# A nanobody against a bacterial SGNH esterase

How can a binder cover small nonpolar patches when charged side chains and exposed backbone lie right beside them? Burying hydrocarbon is generally favorable, but polar groups that lose their water need new partners. This site on a bacterial SGNH hydrolase-type esterase domain-containing protein poses that problem. Every structure and binding outcome described here is computed rather than measured.

Target sequence: MEIAGKTVAFLGDSITEGVGVSEISKRYTDVFGALTGAVVLNYGISGTRIAKQKNPSPTEQWDLDFISRVDVMDRFADAVVVFGGTNDFGHGDAPLGKFTDRTEYTFYGACHVLYRKLIEKYPDAEIVIVTPLHRLSESAEINEYGLPCAPLKKYVEAIREVAEYYSLPLLDLYKNSGMQPSVEILREKYMPDGLHPSDAGAEKIADKLRDFFLSL

Starting nanobody (VHH): EVQLVESGGGLVQPGGSLRLSCAASGFIFQFHPMSWVRQAPGKGLEWVATISHSGKKTDYVDSVQGRFTISRDNAKKSLYLQMNSLRAEDTAVYYCARPFGYHYRSTTNLDKRGQGTLVTVSS

Computed backbone of the complex, before any changes:
């Protein structure tokens, strides 16, 4: 896909908002814009999840789920990038669910609802799905706030399955980012807190995203 | 483009009151917490207050607690700071700011801030 001058909307969480970089221009979306000449619309909001929550979060901003936010995103985009799911694992109350779910209150169901909603809003856009990065403690079955969760890999698998179901392009950063924070030298370089990319991590994401768009 | 435009600053006597306003544009105002920060002459930025995206939760630096009230009108895309019982130490340029990330009591996690409005508390 030719990217220069195209409008790319980014629906995401703290990684998209730029937590972990030294200054806002170093976040992966803005590095991507600089590399490609794309017009970047950044809709990253820290702590947010794909799925709706049954119970209010202690931080009310976290309850701005991806599904509800689609309605207020810009009407026009040539492409939409969805980069979420790590907070559904990390502090969500929505269970993983199963592939056949169509409710916004399970992770599987929420992915179905979100992707359908994006297709309906942006029928002519490239809708690119990005899997979560590896993170420290990703195999936990009790999350950061004491809630039951599946291991992060199960959320990654759900994203892969649902993206395939809607025939959406998938950039599998869980599989291919080269950023595994369980390996100390990689954590120090790319994800010092075990979750959020550094400047170097954000550059690596932006490079992979540019190359992925060129292949479409 | 994100724009934040402060107004309402001026000269006021100690013990007086002033109301600051901030007009926001270029982003979905109702999805973001908003902050006031200030810079006294010759000093660094100081965090003053933050309000949650819905307006339901507020937080203040100890030195202004009970004297200042942060509020917002999401329909008008406007942020406000009501400042009562003003003191000389409140003299500063006041900035409307959009924080990002998880820690709103910081001046280092600011995405955007306006040009500022000067408040002078003097006899």
């Amino acid at each position: 896909m030719e990217i220069a001058g195209k409008t790319v909307a980014f629906l995401g969480d703290s990684i998209t908002e730029g937590v972990g970089v030294s200054e806002i221009s170093k976040r992966y979306t803005d590095v991507f814009g600089a590399l490609t000449g794309a017009v970047v619309l950044n809709y990253g909001i820290s702590g947010t999840r794909i799925a709706k929550q049954k119970n209010p979060s202690p931080t009310e901003q976290w309850d701005l789920d991806f599904i509800s936010r689609v309605d207020v995103m810009d009407r026009f985009a040539d492409a939409v990038v969805v980069f979420g799911g790590t907070n559904d694992f990390g502090h969500g109350d929505a269970p993983l669910g199963k592939f056949t779910d169509r409710t916004e209150y399970t992770f599987y169901g929420a992915c179905h609802v979100l992707y359908r909603k994006l297709i309906e809003k942006y029928p002519d856009a490239e809708i690119v799905i990005v899997t979560p990065l590896h993170r420290l403690s990703e195999s936990a079955e009790i999350n950061e706030y004491g809630l039951p969760c599946a291991p992060l890999k199960k959320y990654v698998e759900a994203i892969r399955e649902v993206a395939e179901y809607y025939s959406l392009p998938l950039l599998d950063l869980y599989k291919n980012s080269g950023m595994q924070p369980s390996v100390e030298i990689l954590r120090e370089k790319y994800m010092p807190d075990g979750l959020h990319p550094s400047d170097a991590g954000a550059e690596k994401i932006a490079d992979k995203l540019r190359d992925f768009f060129l292949s479409l | 483009e994100v724009q934040l435009v402060e107004s309402g600053g001026g000269l006021v006597q100690p013990g007086g009151s002033l109301r600051l306003s901030c007009a926001a544009s270029g982003f979905i105002f109702q999805f973001h917490p908003m902050s006031w920060v200030r810079q006294a002459p010759g000093k660094g930025l100081e965090w003053v207050a933050t309000i949650s995206h819905s307006g339901k939760k507020t937080d203040y630096v100890d030195s202004v607690q009970g004297r200042f009230t942060i509020s917002r009108d999401n329909a008008k895309k406007s942020l406000y700071l009501q400042m009562n019982s003003l003191r000389a130490e409140d003299t500063a340029v006041y900035y409307c700011a959009r924080p990002f990330g998880y820690h709103y009591r910081s001046t280092t996690n600011l995405d955007k801030r306006g040009q500022g409005t000067l408040v002078t508390v003097s006899s």

Numbering runs sequentially along each chain and follows no antibody scheme. All three binding loops initially meet the target. In CDR1, Ile28 and Phe31 cover target Tyr43, Ile45, Leu64, Arg69 and Val72. CDR2 gathers around target Glu60, while CDR3 reaches target residues including Ser14, Glu17, Ile24 and Gly47. Each round makes replacements in the parent sequence, meaning the best nanobody so far.

## CDR2 and the center of CDR3

Round 1 combines Ser54→Asn in CDR2 with Pro99→Leu, Phe100→Tyr and Tyr102→Asn in CDR3, and predicted affinity falls sharply. In the parent sequence, Ser54 hydrogen-bonds to target Glu60, and Tyr102 to target Ser14 and the Gly47 backbone. A short asparagine may not reach as tyrosine does, but the variant has no reliable binding geometry, and no single replacement can be blamed.

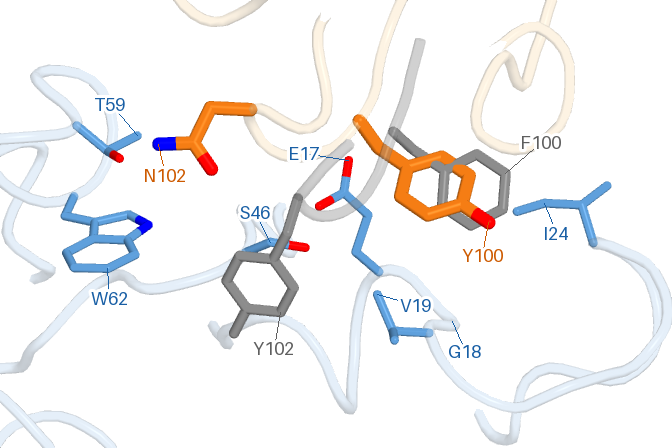
Tyr102→Asn and Phe100→Tyr are overlaid on the parent pose, with old side chains gray, new ones orange, and target residues including Glu17, Ile24 and Trp62 blue. Here and below, any dashes link polar atoms that lie close in one sampled model; the text goes by what most predictions agree on, which may be fewer bonds.

Round 2 makes His53→Tyr in CDR2, which is expected to give a weaker binder. The histidine rests against target Glu60 and Leu64. The larger ring may fit poorly in this context, although the new complex is too uncertain to show it.

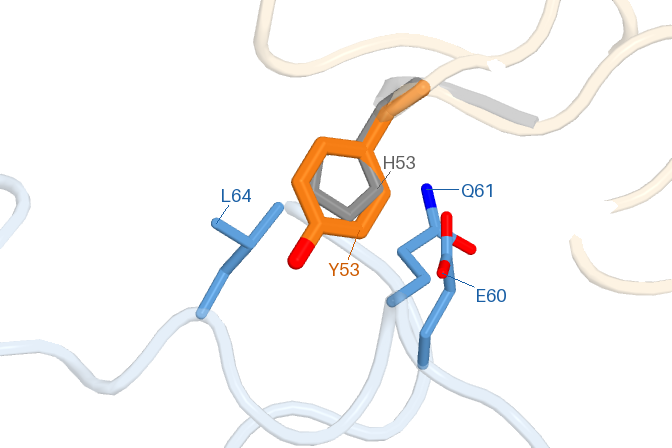
His53→Tyr is shown beside target Glu60, Gln61 and Leu64.

With Gly101→Ser in CDR3, round 3 lowers predicted affinity greatly. The glycine only grazes target Glu17, Val19 and Ser46, and the variant cannot be placed reliably. Glycine fits tight spaces and permits unusual backbone angles, either of which could matter here.

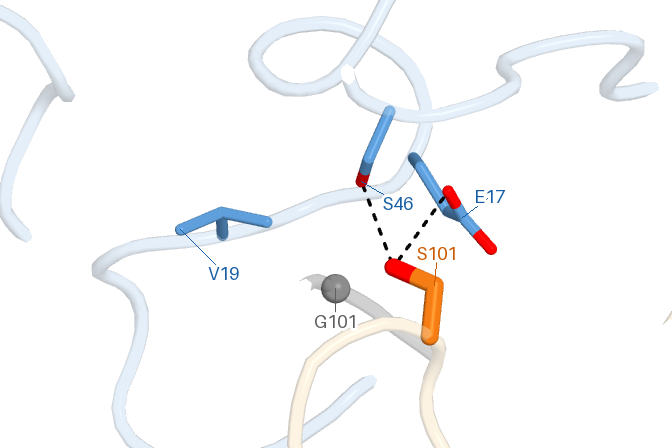
Gly101→Ser appears with target Glu17, Val19 and Ser46.

Round 4 tries the neighboring Pro99→Asn, and predicted affinity falls steeply. The proline merely brushes target Glu17, and no dependable model of the new complex emerges. Because proline restricts its own backbone, its role may be to shape CDR3.

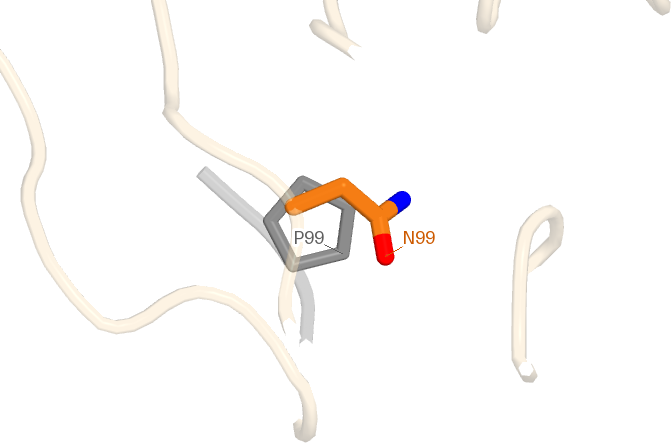
Pro99→Asn is shown with no target residue near enough to draw.

Phe100→Met, in round 5, leaves predicted affinity essentially unchanged. Methionine preserves the ring's contacts with target Glu17 and Ile24 and adds Gly18, suggesting that aromaticity is dispensable here. The starting design remains the parent sequence.

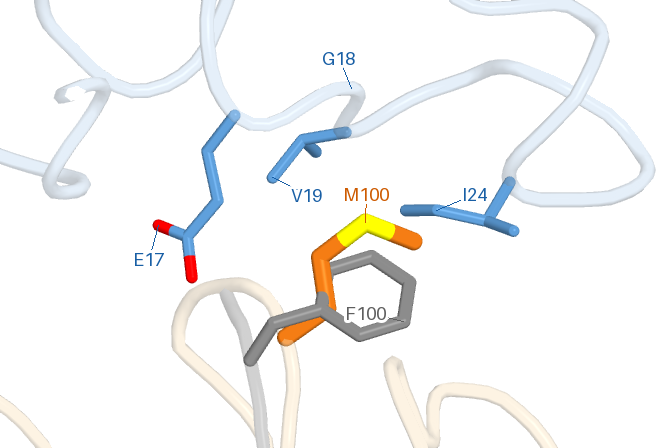
Phe100→Met is drawn with target Glu17, Gly18, Val19 and Ile24.

## The flank of CDR3 and the edge of CDR2

Round 6 introduces Asn109→Leu in CDR3, and predicted affinity rises. Neither residue touches the target consistently, so direct contact does not explain the gain. Elsewhere, binder Pro33 now meets target Gln61, Phe100 meets target Gly18, and Tyr104 meets target Thr59, so the loops may settle differently. Leu109 is carried forward.

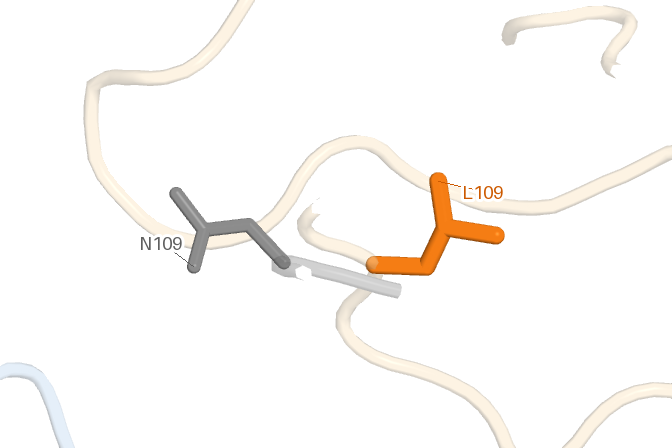
Asn109→Leu is shown with no target residue within drawing range.

Round 7 repeats His53→Tyr on this new parent sequence, and the result is expected to be a much weaker binder. Histidine still lies against target Glu60 and Leu64, while the tyrosine variant again lacks a trustworthy placement. Leu109 evidently does not help accommodate it.

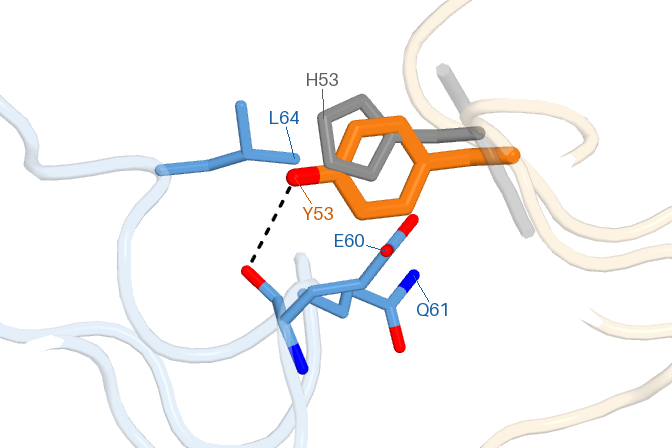
His53→Tyr appears among target Glu60, Gln61 and Leu64.

## CDR1 and its neighboring loops

In round 8, Ile28→Pro in CDR1 lowers predicted affinity. Isoleucine touches target Tyr43 and Val72, whereas proline keeps only Val72. The backbone hydrogen bond from binder Phe31 to target Gln61 also disappears, as do the contacts of Pro33 with target Gln61 and Tyr102 with target Gly47. Proline may shift the loop in this setting.

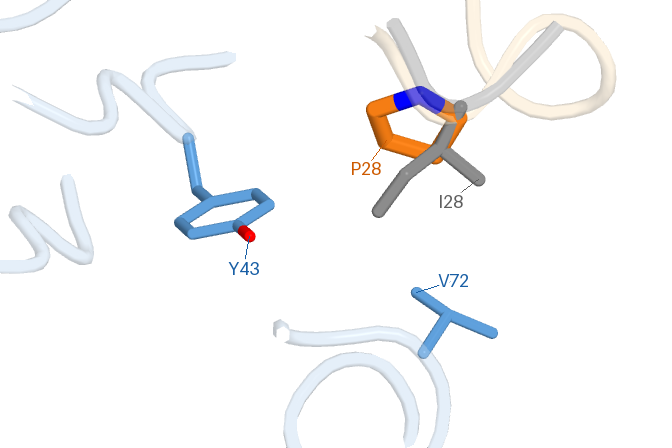
Ile28→Pro is shown next to target Tyr43 and Val72.

Round 9 groups Ile28→Pro, His32→Arg and Pro33→Ala in CDR1 with Thr107→Val in CDR3, and a weaker binder is expected. Pro28 retains both of isoleucine's partners, and Arg32 forms a salt bridge with target Glu17. However, binder Asp111 now sits near that same negative charge. Ala33 loses proline's contact with target Gln61, and Phe31 loses its links to target Ile45 and Gln61. Position 107 makes no lasting contact either way. The losses may outweigh the salt bridge, but their causes cannot be separated.

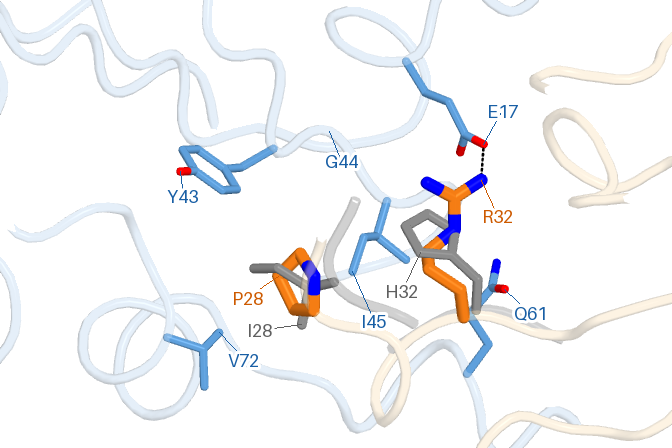
Ile28→Pro and His32→Arg appear with target residues including Glu17, Tyr43, Ile45 and Val72.

Round 10 brings together Ile28→Pro, Phe31→Leu, His53→Tyr and Phe100→Ile, and the variant is expected to be a stronger binder. Pro28 touches target Tyr43 and Val72. Leu31 keeps the nonpolar target residues Ile45, Leu64 and Val72, giving up Arg69 and the hydrogen bond to Gln61. Tyr53 lies across target Glu60, Gln61 and Leu64, and Ile100 against target Glu17, Gly18 and Ile24. Binder His32 gains target Ile45, while some contacts lapse, including that of Tyr102 with target Ser14.

All four replacements enter the parent sequence, although two were unfavorable alone. Positions 31 and 53 both touch target Leu64, so the smaller leucine may make room for tyrosine, but no variant isolates that pairing.

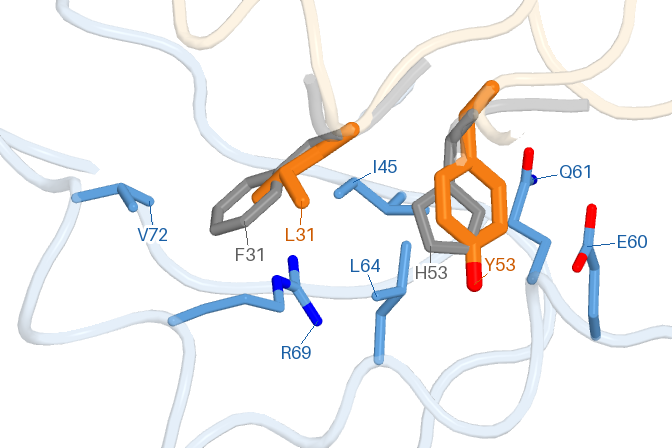
Phe31→Leu and His53→Tyr are drawn with target Ile45, Glu60, Gln61, Leu64, Arg69 and Val72.

Round 11 joins Pro28→Phe to the CDR3 replacements His103→Tyr, Leu109→Tyr and Leu110→Val, and predicted affinity falls a long way. Phe28 keeps target Val72 but loses Tyr43, and His32 loses target Ile45. Tyr103 gains target Val19, and Tyr109 trades the contact that leucine now has with target Glu23 for a hydrogen bond to the target Val21 backbone. Val110, like leucine, only skims target Ile24. These mixed changes do not explain so large a drop.

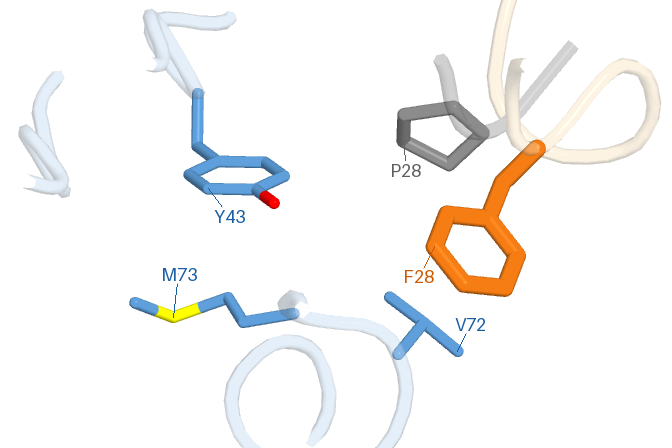
Pro28→Phe is shown with target Tyr43, Val72 and Met73.

## CDR3 along the target's loops

Round 12 tests Ile100→Leu, and predicted affinity holds about level. Both isomers contact target Glu17, Gly18 and Ile24, although the variant adds a contact between Tyr102 and target Gly47. As with methionine earlier, the exact shape of this nonpolar side chain seems to matter little. Ile100 stays.

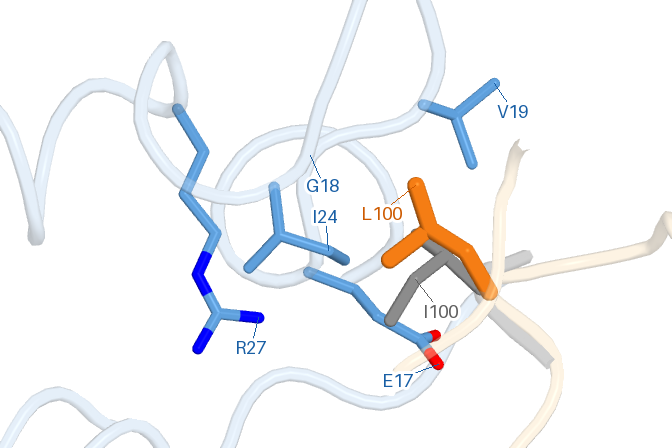
Ile100→Leu appears beside target Glu17, Gly18, Val19, Ile24 and Arg27.

Gly101→Lys, in round 13, is expected to produce a far weaker binder. The glycine backbone by now hydrogen-bonds to target Glu17, while the lysine variant has no well-defined bound position. Since both a small and a long side chain are costly, the position probably needs glycine's compactness or flexibility.

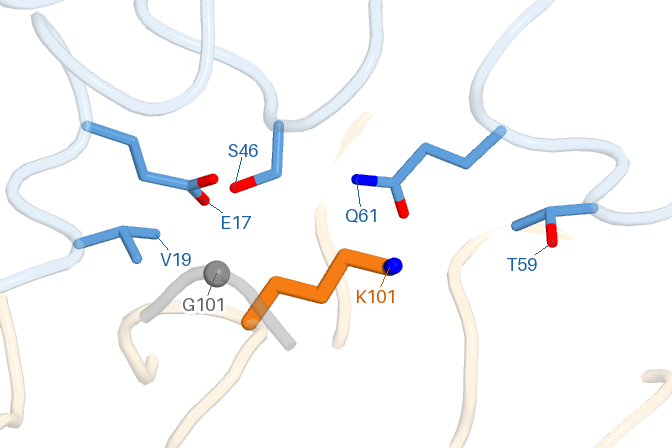
Gly101→Lys is drawn with target Glu17, Val19, Ser46, Thr59 and Gln61.

After Tyr104→Leu in round 14, predicted affinity rises. The tyrosine, initially hydrogen-bonded to target Gln61, only grazes it in the current parent sequence, and leucine makes no persistent contact. Nearby, binder Tyr102 regains contacts with target Ser14 and Gly47, so the benefit may come indirectly from how the loop sits. Leu104 is kept.

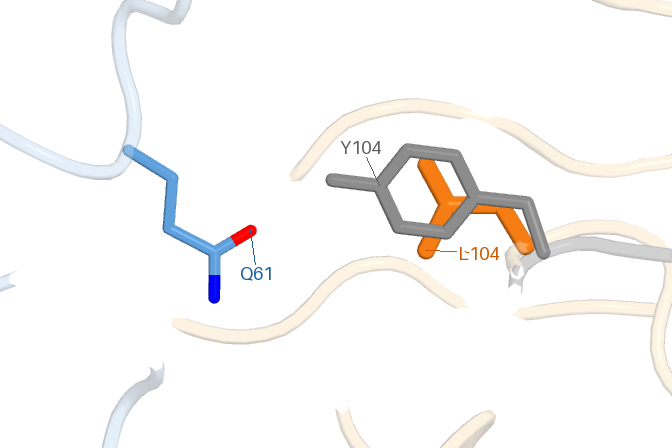
Tyr104→Leu is shown near target Gln61.

Round 15 makes Tyr102→Gly, and predicted affinity falls. Tyrosine nestles among target Ser14, Val19, Ser46 and Gly47 and hydrogen-bonds to the Gly47 backbone. Glycine maintains none of this. A broad ring with a hydroxyl tip plausibly suits a surface of small residues and exposed backbone.

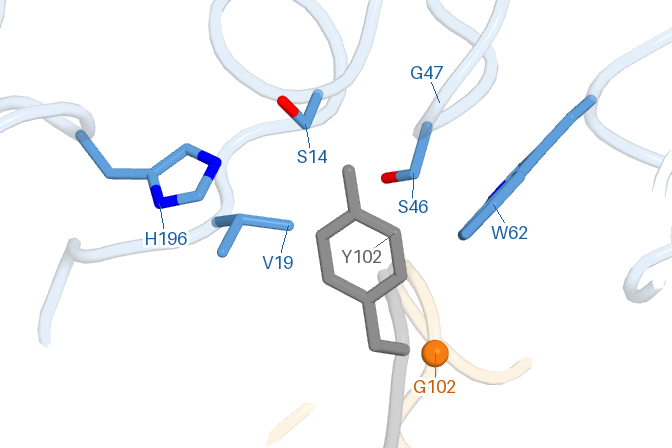
Tyr102→Gly appears with target Ser14, Val19, Ser46, Gly47, Trp62 and His196.

## Around the target's glutamates

Round 16 tries His32→Arg alone in CDR1, yielding what is expected to be a weaker binder. Histidine's contact with target Ile45 gives way to a salt bridge with target Glu17, and binder Asp111 pairs with target Arg27. Meanwhile, Tyr102 loses its close fit with target Ser14 and Gly47, and Leu109 leaves target Glu23. The new charge pairs may not repay the cost of shedding water and disturbing CDR3.

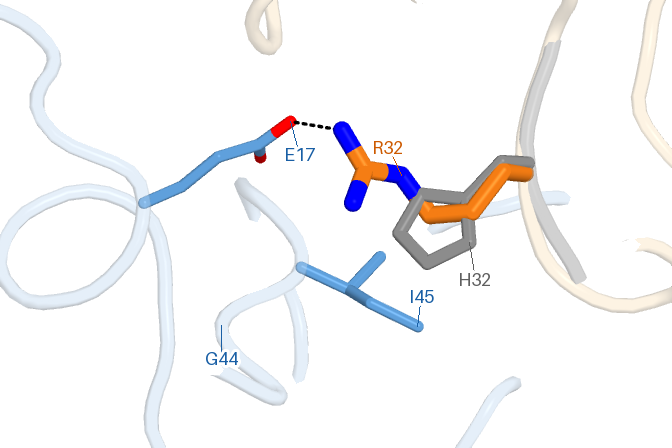
His32→Arg is shown with target Glu17, Gly44 and Ile45.

Round 17 combines Tyr53→Phe, Ser54→Glu, Tyr102→Trp and Asp111→Thr, and predicted affinity drops sharply. The complex is too uncertain to interpret, leaving only the old contacts as clues. Glu54 puts a negative charge where serine hydrogen-bonds to target Glu60, inviting repulsion. Both tyrosine hydroxyls also vanish, and Asp111's contact with target Ile24 may be disturbed. Any of these could contribute.

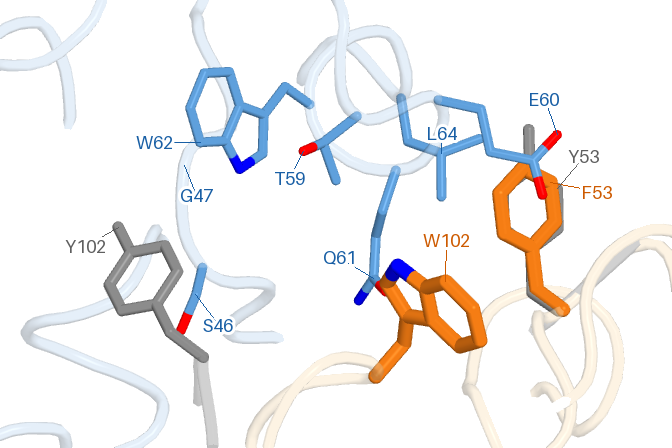
Tyr102→Trp and Tyr53→Phe are overlaid on the parent pose near target residues including Gly47, Glu60, Trp62 and Leu64.

Round 18 applies Leu31→Asn, Ser52→Glu, Lys57→Phe and Tyr102→Arg, and a much weaker binder is expected. No credible bound arrangement emerges. Judging from the parent sequence, Asn31 would bring an amide to the nonpolar patch, Glu52 would face the like charge of target Glu60, and Arg102 would replace a well-seated ring. Lys57 has only a glancing contact with target Pro58 to lose. The individual effects remain unresolved.

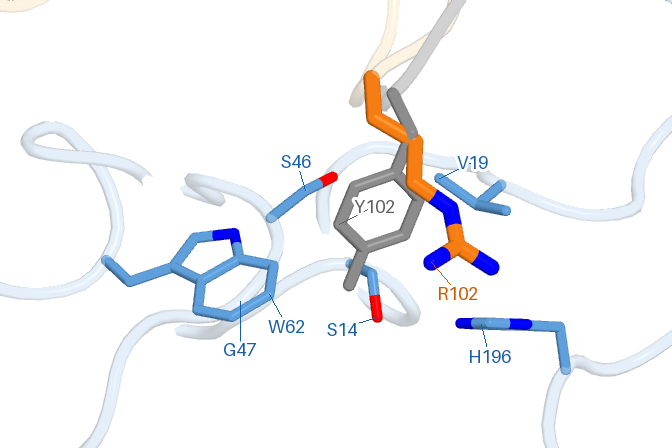
Tyr102→Arg is overlaid on the parent pose with target Ser14, Val19, Ser46, Gly47, Trp62 and His196.

## The whole interface

The best design comes from round 14 and carries Ile28→Pro, Phe31→Leu, His53→Tyr, Phe100→Ile, Tyr104→Leu and Asn109→Leu. Its interface is confidently modelled, and it is expected to be a much stronger binder than the starting nanobody, although binder Arg98 lies near the like charge of target Arg27.

Final sequence: EVQLVESGGGLVQPGGSLRLSCAASGFPFQLHPMSWVRQAPGKGLEWVATISYSGKKTDYVDSVQGRFTISRDNAKKSLYLQMNSLRAEDTAVYYCARPIGYHLRSTTLLDKRGQGTLVTVSS

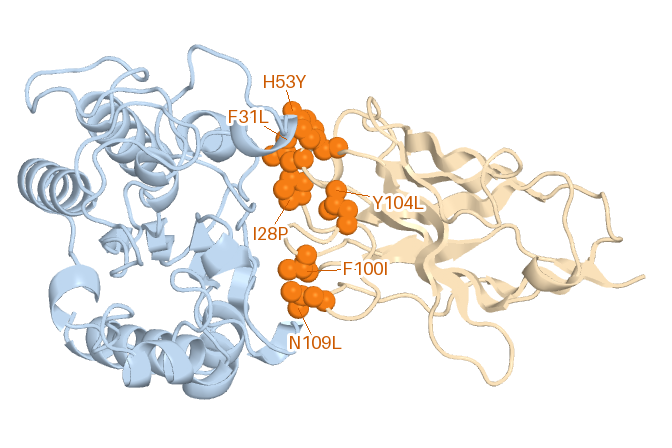
The final complex shows the target in pale blue and the binder in pale orange, with side chains that differ from the start as orange spheres.

The predictions favor nonpolar side chains at binder positions 28 and 31, covering target Tyr43, Ile45, Leu64 and Val72. Around target Glu60, they favor small hydrogen-bond donors at binder positions 52 and 54 and a ring at 53. Pro28 and Tyr53 are supported only in combination with Leu31 and Ile100.

In CDR3, the models favor keeping Pro99, Gly101 and Tyr102, while position 100 accepts several nonpolar shapes. Leucines at 104 and 109 raise predicted affinity, apparently indirectly. The predictions argue against adding a side chain at 101, removing the ring at 102, or placing arginine at 32 despite its salt bridge. Acidic residues facing target Glu60 also look unfavorable, though that evidence comes only from combined replacements.